Mutations in a minibinder against a Uma2 family endonuclease

The target is a Uma2 family endonuclease from the Terrabacteria group.

Target sequence: MIRLGILSDDDPVELLDGWLVYKMPKNPPHRATTKLTRNALEAVIPEGWYVDTQEPITLADSEPEPDVVVVRGNTRDYLERHPGASDIALIIEVADSTLERECPGDTLRERTSKQRLYARAGIPIYWIKLLCI

Starting binder sequence: LKYFELLAAILKYLLKSDGGATSEEIVKKLRKIVKRFEEDDDDDDDDDDVVLIYTPDGEEVLAV

This is the structural model for those sequences.
């Protein structure tokens, strides 16, 4: 499957709605905001939940890697599978562009595709933290 | 600052309800929490932080 010479396990892609899509680059403001968000959630999260960053989750036709996710249980519960939608209380994506709502060359439908993906999966809250420049 | 306090309040609600709330109840509570934070603090109106929250039924709730 991944032996076409075009993609490898190290390529920065994620599976979205059955498509392999290149992940957006992560610049210093994005990385800092992701870490600060993780730290803030970890400070208030009760036992029985944990916070993860930039790790895959498994949905029907997708394995996105959300910037921050709140997951039921602990890391060792997911040694043989990624968390699924029923395991997730909250997804936060950090948008490091002020134009996240208006991607160049995109239609309105394309700009909302991740929102629809998470909503279809039944994820309770999808949060976008926009970085101002 | 306010972003993290808002985030903590929303997380506490979500985990306290533990999946017992309907989508409508979640949306109603989220709007209440967001409104409270906006009403309690208007002194940082030039903050660079903007937040969009999408609910299970696809409503957009907040830009802070």

All structures and outcomes here are computed, and none is measured.

The first mutant of the binder, L15F with D49E, is predicted to bind more weakly than the starting design, which remains the current lead. Leu15, in the binder's first helix, rests against target Pro46 and Trp49, while loop residue Asp49 forms a salt bridge with target Lys129. The mutant cannot be placed reliably, so how the larger side chains fit is unknown.

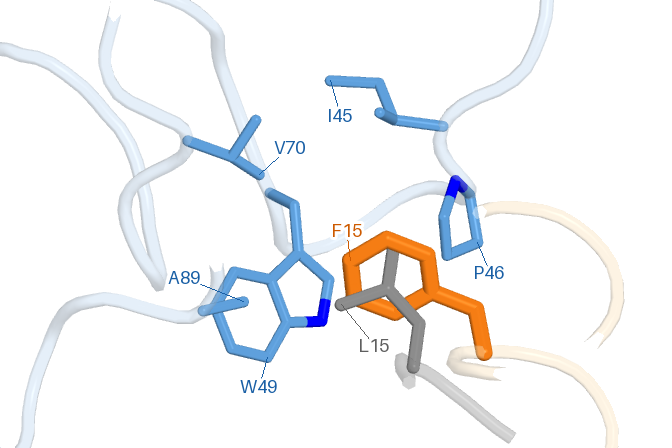
L15F near target Pro46 and Trp49, with the old side chain gray, the new one orange and target residues blue. Here and below, any dashes link polar atoms that lie close in one sampled model; the text counts only contacts that most of the models share.

With D48R and P56Q, predicted affinity rises, and this mutant becomes the current lead. Pro56, just past the binder's strand, lies against target Pro124. Gln56 makes a backbone hydrogen bond with that residue, perhaps using the amide hydrogen that proline lacks, and reaches target Ala119 and Gly122. Loop residue Arg48 only grazes target Cys132, which Asp48 contacts more fully.

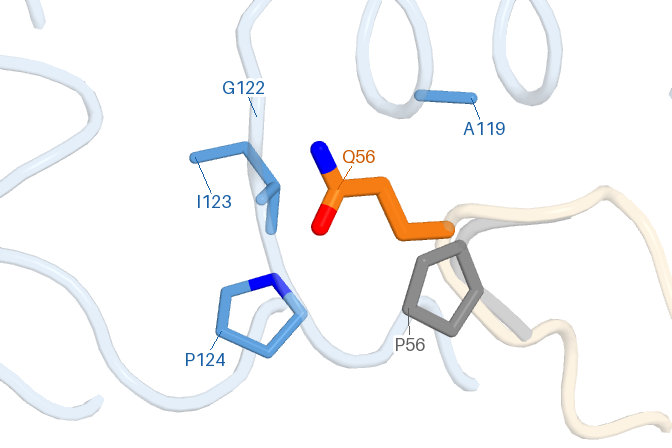
P56Q beside target Ala119, Gly122 and Pro124.

I10V with K28A comes out ahead in the prediction and is kept. The smaller Val10 preserves the first helix's contact with target Trp127, and position 28, in the second helix, has no lasting target contact in either form. Binder Ile53 gains contact with target Ile125, but the cause of the improvement is unclear.

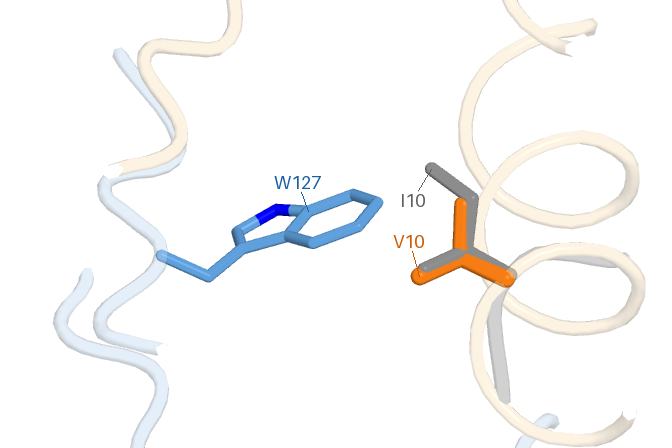
I10V against target Trp127.

Adding L14V and L52I gives a mutant predicted to bind more tightly, and both carry forward. In the first helix, Val14 retains target Ile125 and adds Ala89, while Ile52 keeps the backbone hydrogen bond to target Ile128. Its beta-branched side chain may suit the strand. The gain comes despite a lost salt bridge between binder Asp18 and target Arg72.

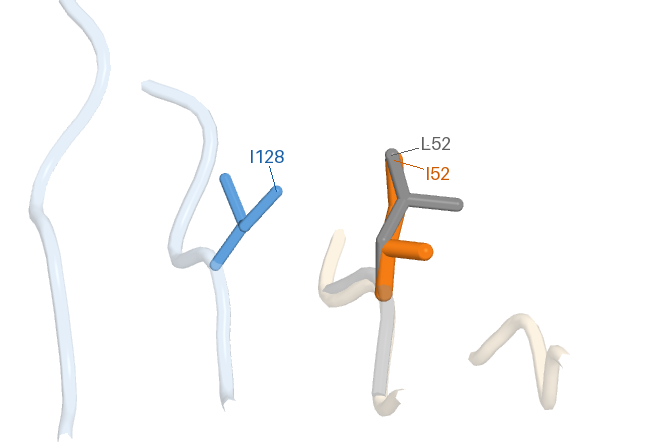
L52I beside target Ile128.

Predicted affinity falls sharply with L15E and L30Y, and no dependable pose emerges. Glutamate would bring a charge to the nonpolar patch at target Pro46 and Trp49. Leu30, in the second helix, only brushes target Ile125, though a tyrosine there could disturb the binder's own packing.

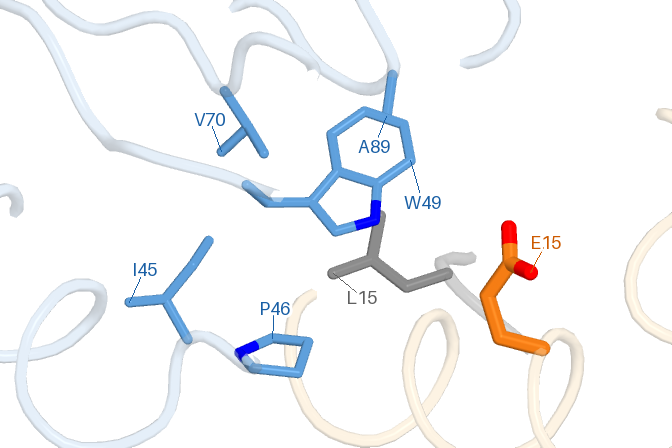
L15E laid onto the earlier design's pose, near target Pro46 and Trp49.

L7T with I52T underperforms greatly in silico, leaving its placement uncertain. In the current lead, Leu7 of the first helix nestles among target Thr37, Leu41 and Trp127, and Ile52 pairs with target Ile128. Threonine may be too small and polar for one or both sites.

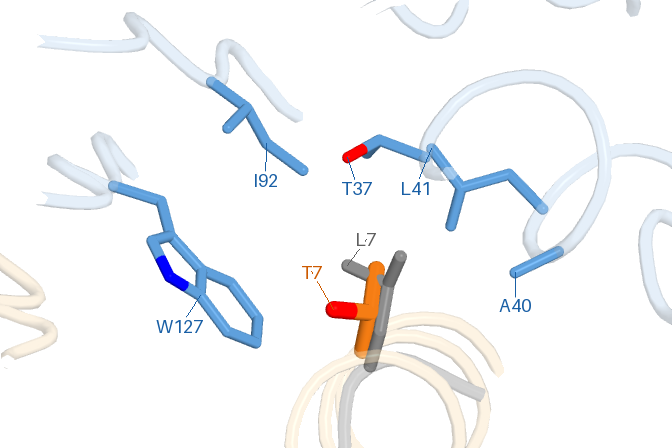
L7T among target Thr37, Leu41 and Trp127.

The K12M and R48Y mutant comes out behind in the prediction. Met12 skims target Val44, whereas the helical Lys12 has no regular partner, and Tyr48 meets target Cys132 as Arg48 now does. The setback may reflect losses elsewhere: binder Leu11 no longer packs against target Ile45, nor binder Asp49 against target Lys129.

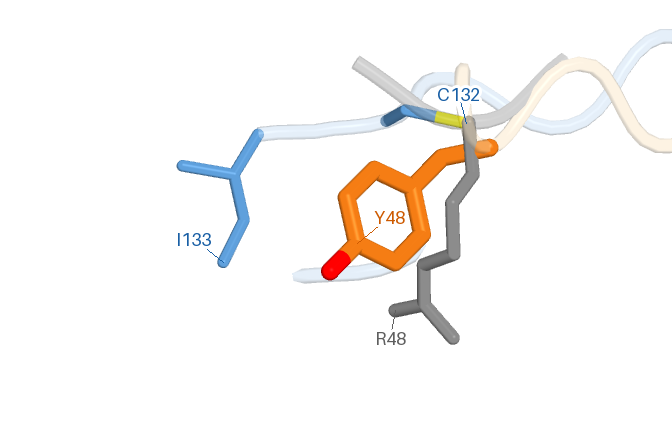
R48Y beside target Cys132 and Ile133.

The loop mutations D42A and D49V together outperform the current lead in silico and are adopted. Position 42 stays off the interface. Val49 trades the salt bridge to target Lys129 for packing against Leu130, which binder Ile52 also reaches, while binder Val50 shifts from Leu130 to Lys129. Nonpolar contact may serve this edge better than the ion pair, although reduced charge in the acidic loop could also help.

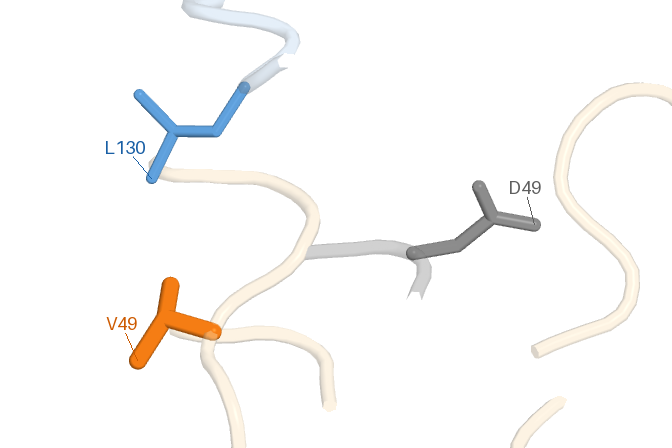
D49V near target Leu130, with the old binder laid onto the new pose.

D40E with V51T is predicted to bind much more weakly and yields no trustworthy pose. Loop residue Asp40 has no stable target contact, whereas Val51 in the strand sits against target Trp127. A hydroxyl introduced beside that ring is therefore the likelier cause.

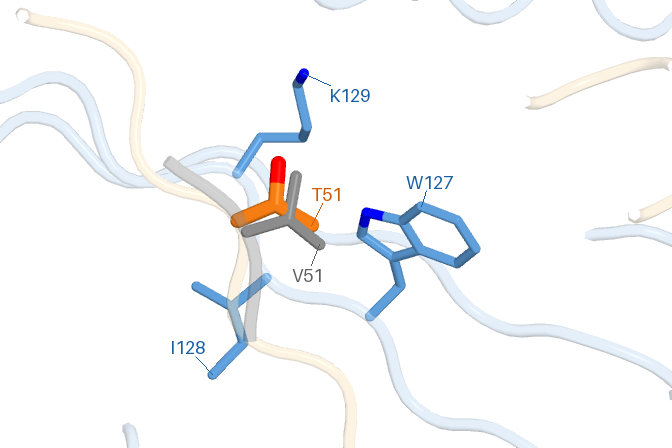
V51T near target Trp127, Ile128 and Lys129.

I26M and V50R bring a large fall in predicted affinity. Met26, in the second helix, engages target Ile125 more fully than isoleucine does. At the start of the strand, Arg50 keeps the backbone hydrogen bond to target Leu130, but its packing moves from target Lys129 to Leu130 and Cys132. Binder Val49 loses its contact with Leu130, suggesting that the long arginine displaces it.

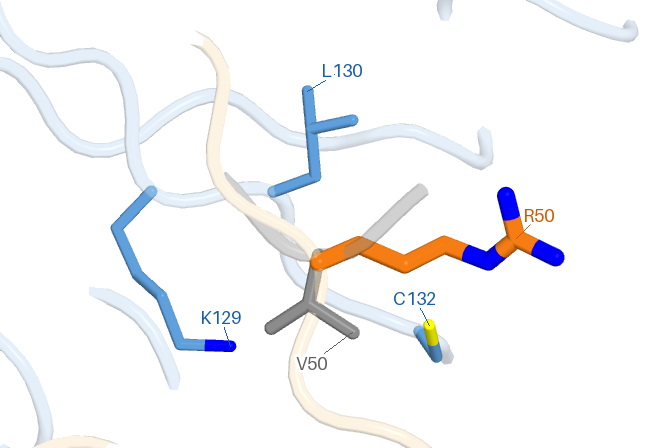
V50R beside target Lys129, Leu130 and Cys132.

E39A with D44E leaves predicted affinity essentially unchanged, and the current lead stands. Neither loop position contacts the target consistently before or after mutation, which fits the neutral result.

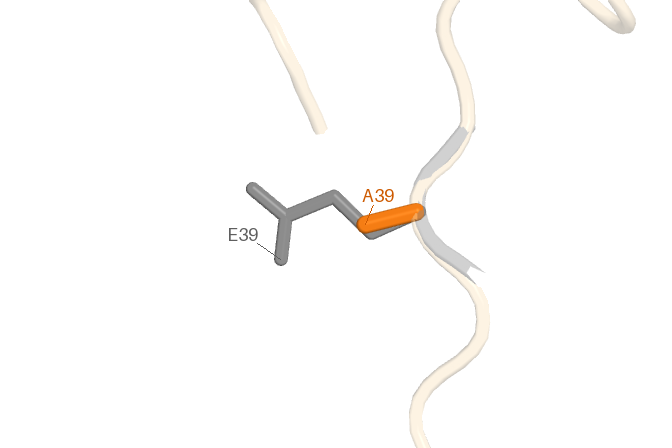
E39A, with no target residue close enough to be drawn.

Combining R48G with V51T puts the mutant far behind in the prediction. Gly48 gives up target Cys132, and binder Ile52 loses target Leu130. Thr51 still lies against target Trp127 and even hydrogen-bonds to it, but this apparently cannot offset the lost packing or added polarity.

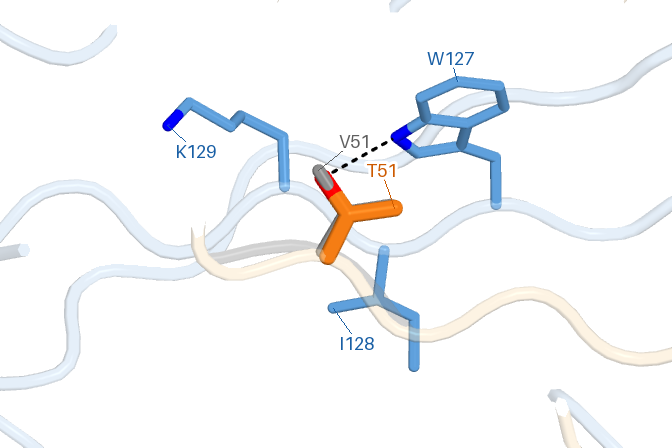
V51T alongside target Trp127, Ile128 and Lys129.

A8I with V50R underperforms by a wide margin in silico. In the first helix, Ile8 contacts target Val44 just as alanine does. Arg50 again moves onto target Leu130 and Cys132 while binder Val49 loses Leu130, a repeated pattern that casts suspicion on the arginine.

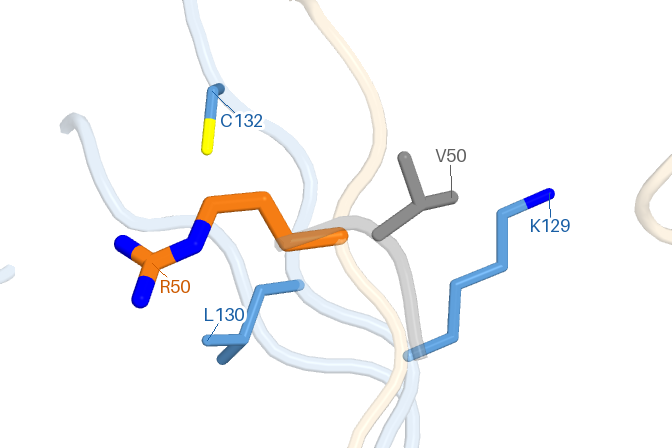
V50R near target Lys129, Leu130 and Cys132.

When V50R and V51T are paired, predicted affinity falls steeply. Arg50 holds its backbone bond but leaves target Lys129 for Cys132, and Thr51 touches target Lys129 as well as Trp127. Binder Val49 once more loses target Leu130, consistent with this stretch preferring compact nonpolar side chains.

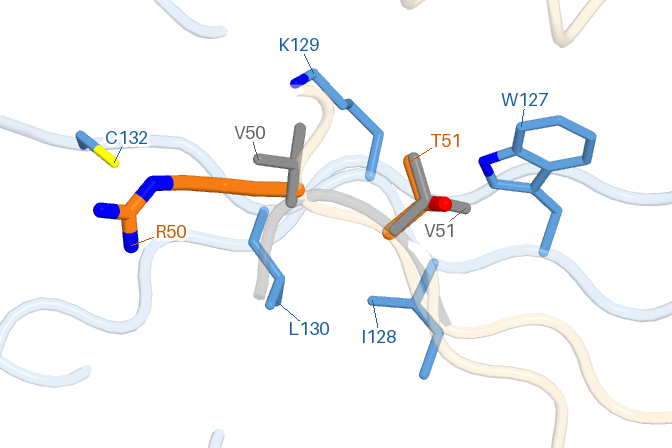
V50R and V51T along target Trp127, Lys129, Leu130 and Cys132.

The L11M and L15A mutant is predicted to bind far more weakly, with no reliable bound arrangement. In the current lead's first helix, Leu11 fits among target Leu41, Ile45 and Val70, and Leu15 covers target Pro46 and Trp49. Alanine probably leaves that patch underfilled, and flexible methionine may fit less snugly than leucine.

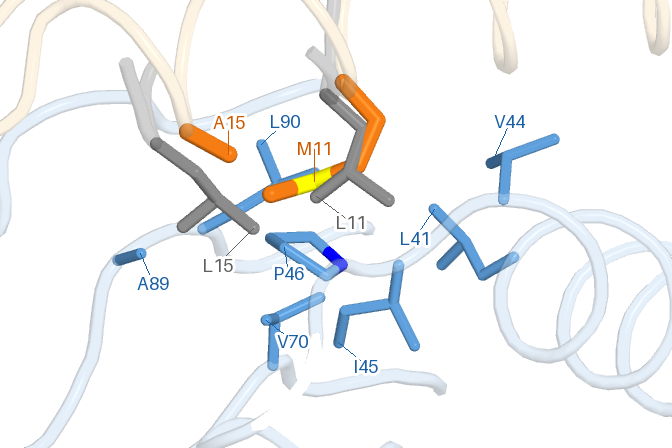
L11M and L15A near target Leu41, Ile45, Pro46 and Val70.

Y3E with T55I also comes out far behind in the prediction, and its position on the target is unresolved. Tyr3, early in the first helix, hydrogen-bonds to target Thr37 and leans on Trp127 and Lys129. Strand residue Thr55 makes only glancing contact with target Gln115, Pro124 and Ile125, so losing the aromatic ring seems the greater cost.

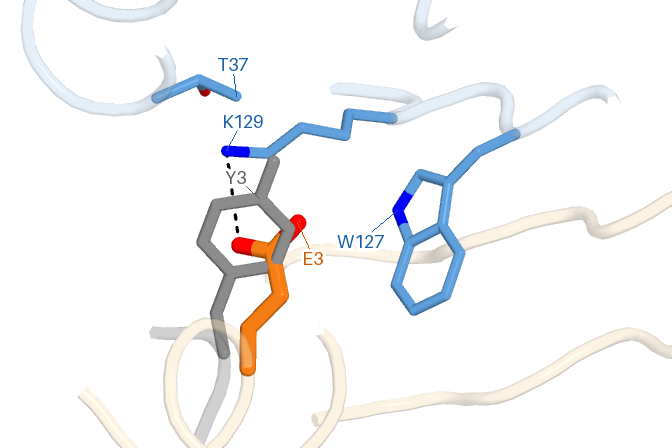
Y3E among target Thr37, Trp127 and Lys129.

With F4E and Y54W, predicted affinity drops a long way. Phe4 in the first helix spans target Leu36 and Ala40, but glutamate retains only Ala40. In the strand, Trp54 keeps target Gln115 and reaches Ala119, yet loses tyrosine's packing against target Tyr126 and Ile128, along with the backbone bond to Tyr126. Both helix and strand shed contacts, so either mutation could be responsible.

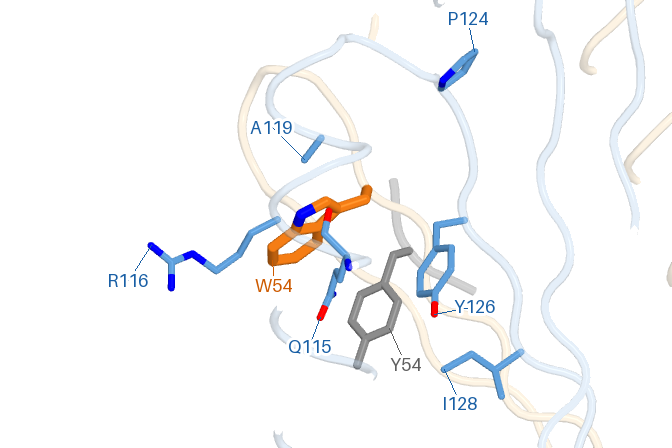
Y54W near target Gln115, Ala119, Tyr126 and Ile128.

F4D with V50R strongly underperforms in silico. Asp4 loses target Leu36 and forms a salt bridge with target Lys129, while Arg50 again packs against target Leu130 and Cys132. Binder Tyr3 loses its hold on target Thr37, Trp127 and Lys129, a disruption that the new ion pair apparently cannot make up for.

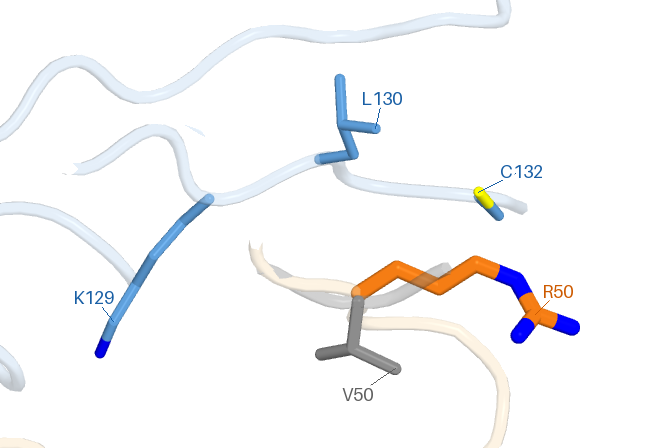
V50R next to target Lys129, Leu130 and Cys132.

L15Q with I52V is predicted to bind much more weakly, and no credible pose is found. Glutamine would place a polar amide by target Pro46 and Trp49, while valine shortens the side chain that reaches target Leu130. The poor showing of every mutant at binder position 15 suggests a need for leucine, though none changes that position alone.

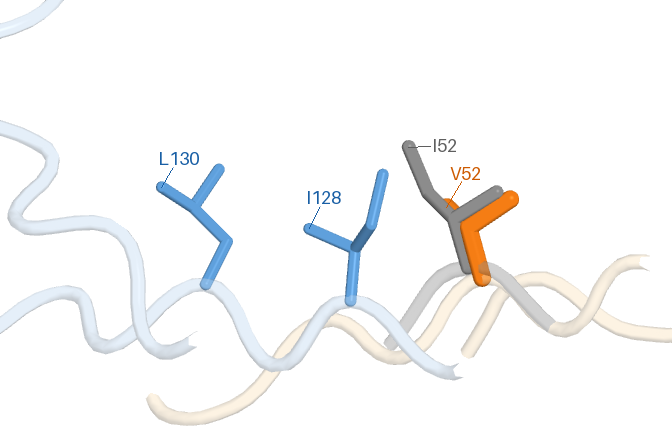
I52V beside target Ile128 and Leu130.

The best design overall carries I10V, L14V, K28A, D42A, D48R, D49V, L52I and P56Q. It is predicted to bind far more tightly than the starting design, with a confidently modelled interface.

Final binder sequence: LKYFELLAAVLKYVLKSDGGATSEEIVAKLRKIVKRFEEDDADDDDDRVVVIIYTQDGEEVLAV

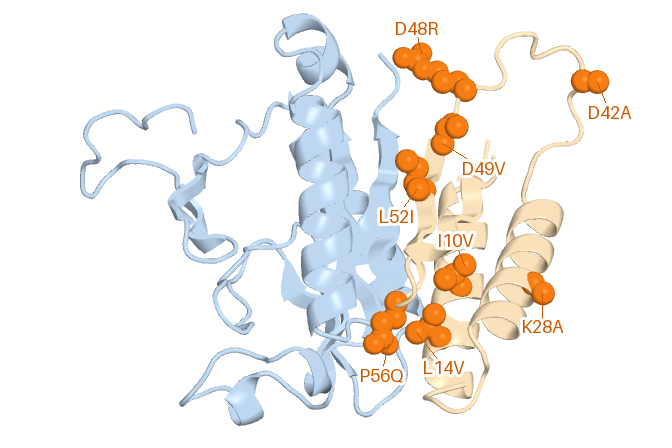
The final complex, with the target pale blue, the binder pale orange and side chains that differ from the start as orange spheres.

The predictions favor a binder that lays a hydrophobic helix face on this target and pairs a strand with its backbone. On the helix, they favor aromatic residues at positions 3 and 4, facing target Trp127 and Leu36 respectively, and leucines at 7, 11 and 15 over target Leu41, Ile45, Pro46 and Trp49. Valine suffices at binder positions 10 and 14.

Along the strand and just beyond it, binder positions 50, 52, 54 and 56 make backbone hydrogen bonds to target Leu130, Ile128, Tyr126 and Pro124. The favored side chains are valine at 49 to 51, isoleucine at 52 and 53, tyrosine at 54 and glutamine over proline at 56. Because mutations come in pairs, each individual preference is an inference. On that basis, the predictions argue against charged or polar replacements on the helix face, any of the tested substitutes for Leu15, arginine at 50, threonine at 51 and tryptophan at 54, even where a change offers a new salt bridge or hydrogen bond.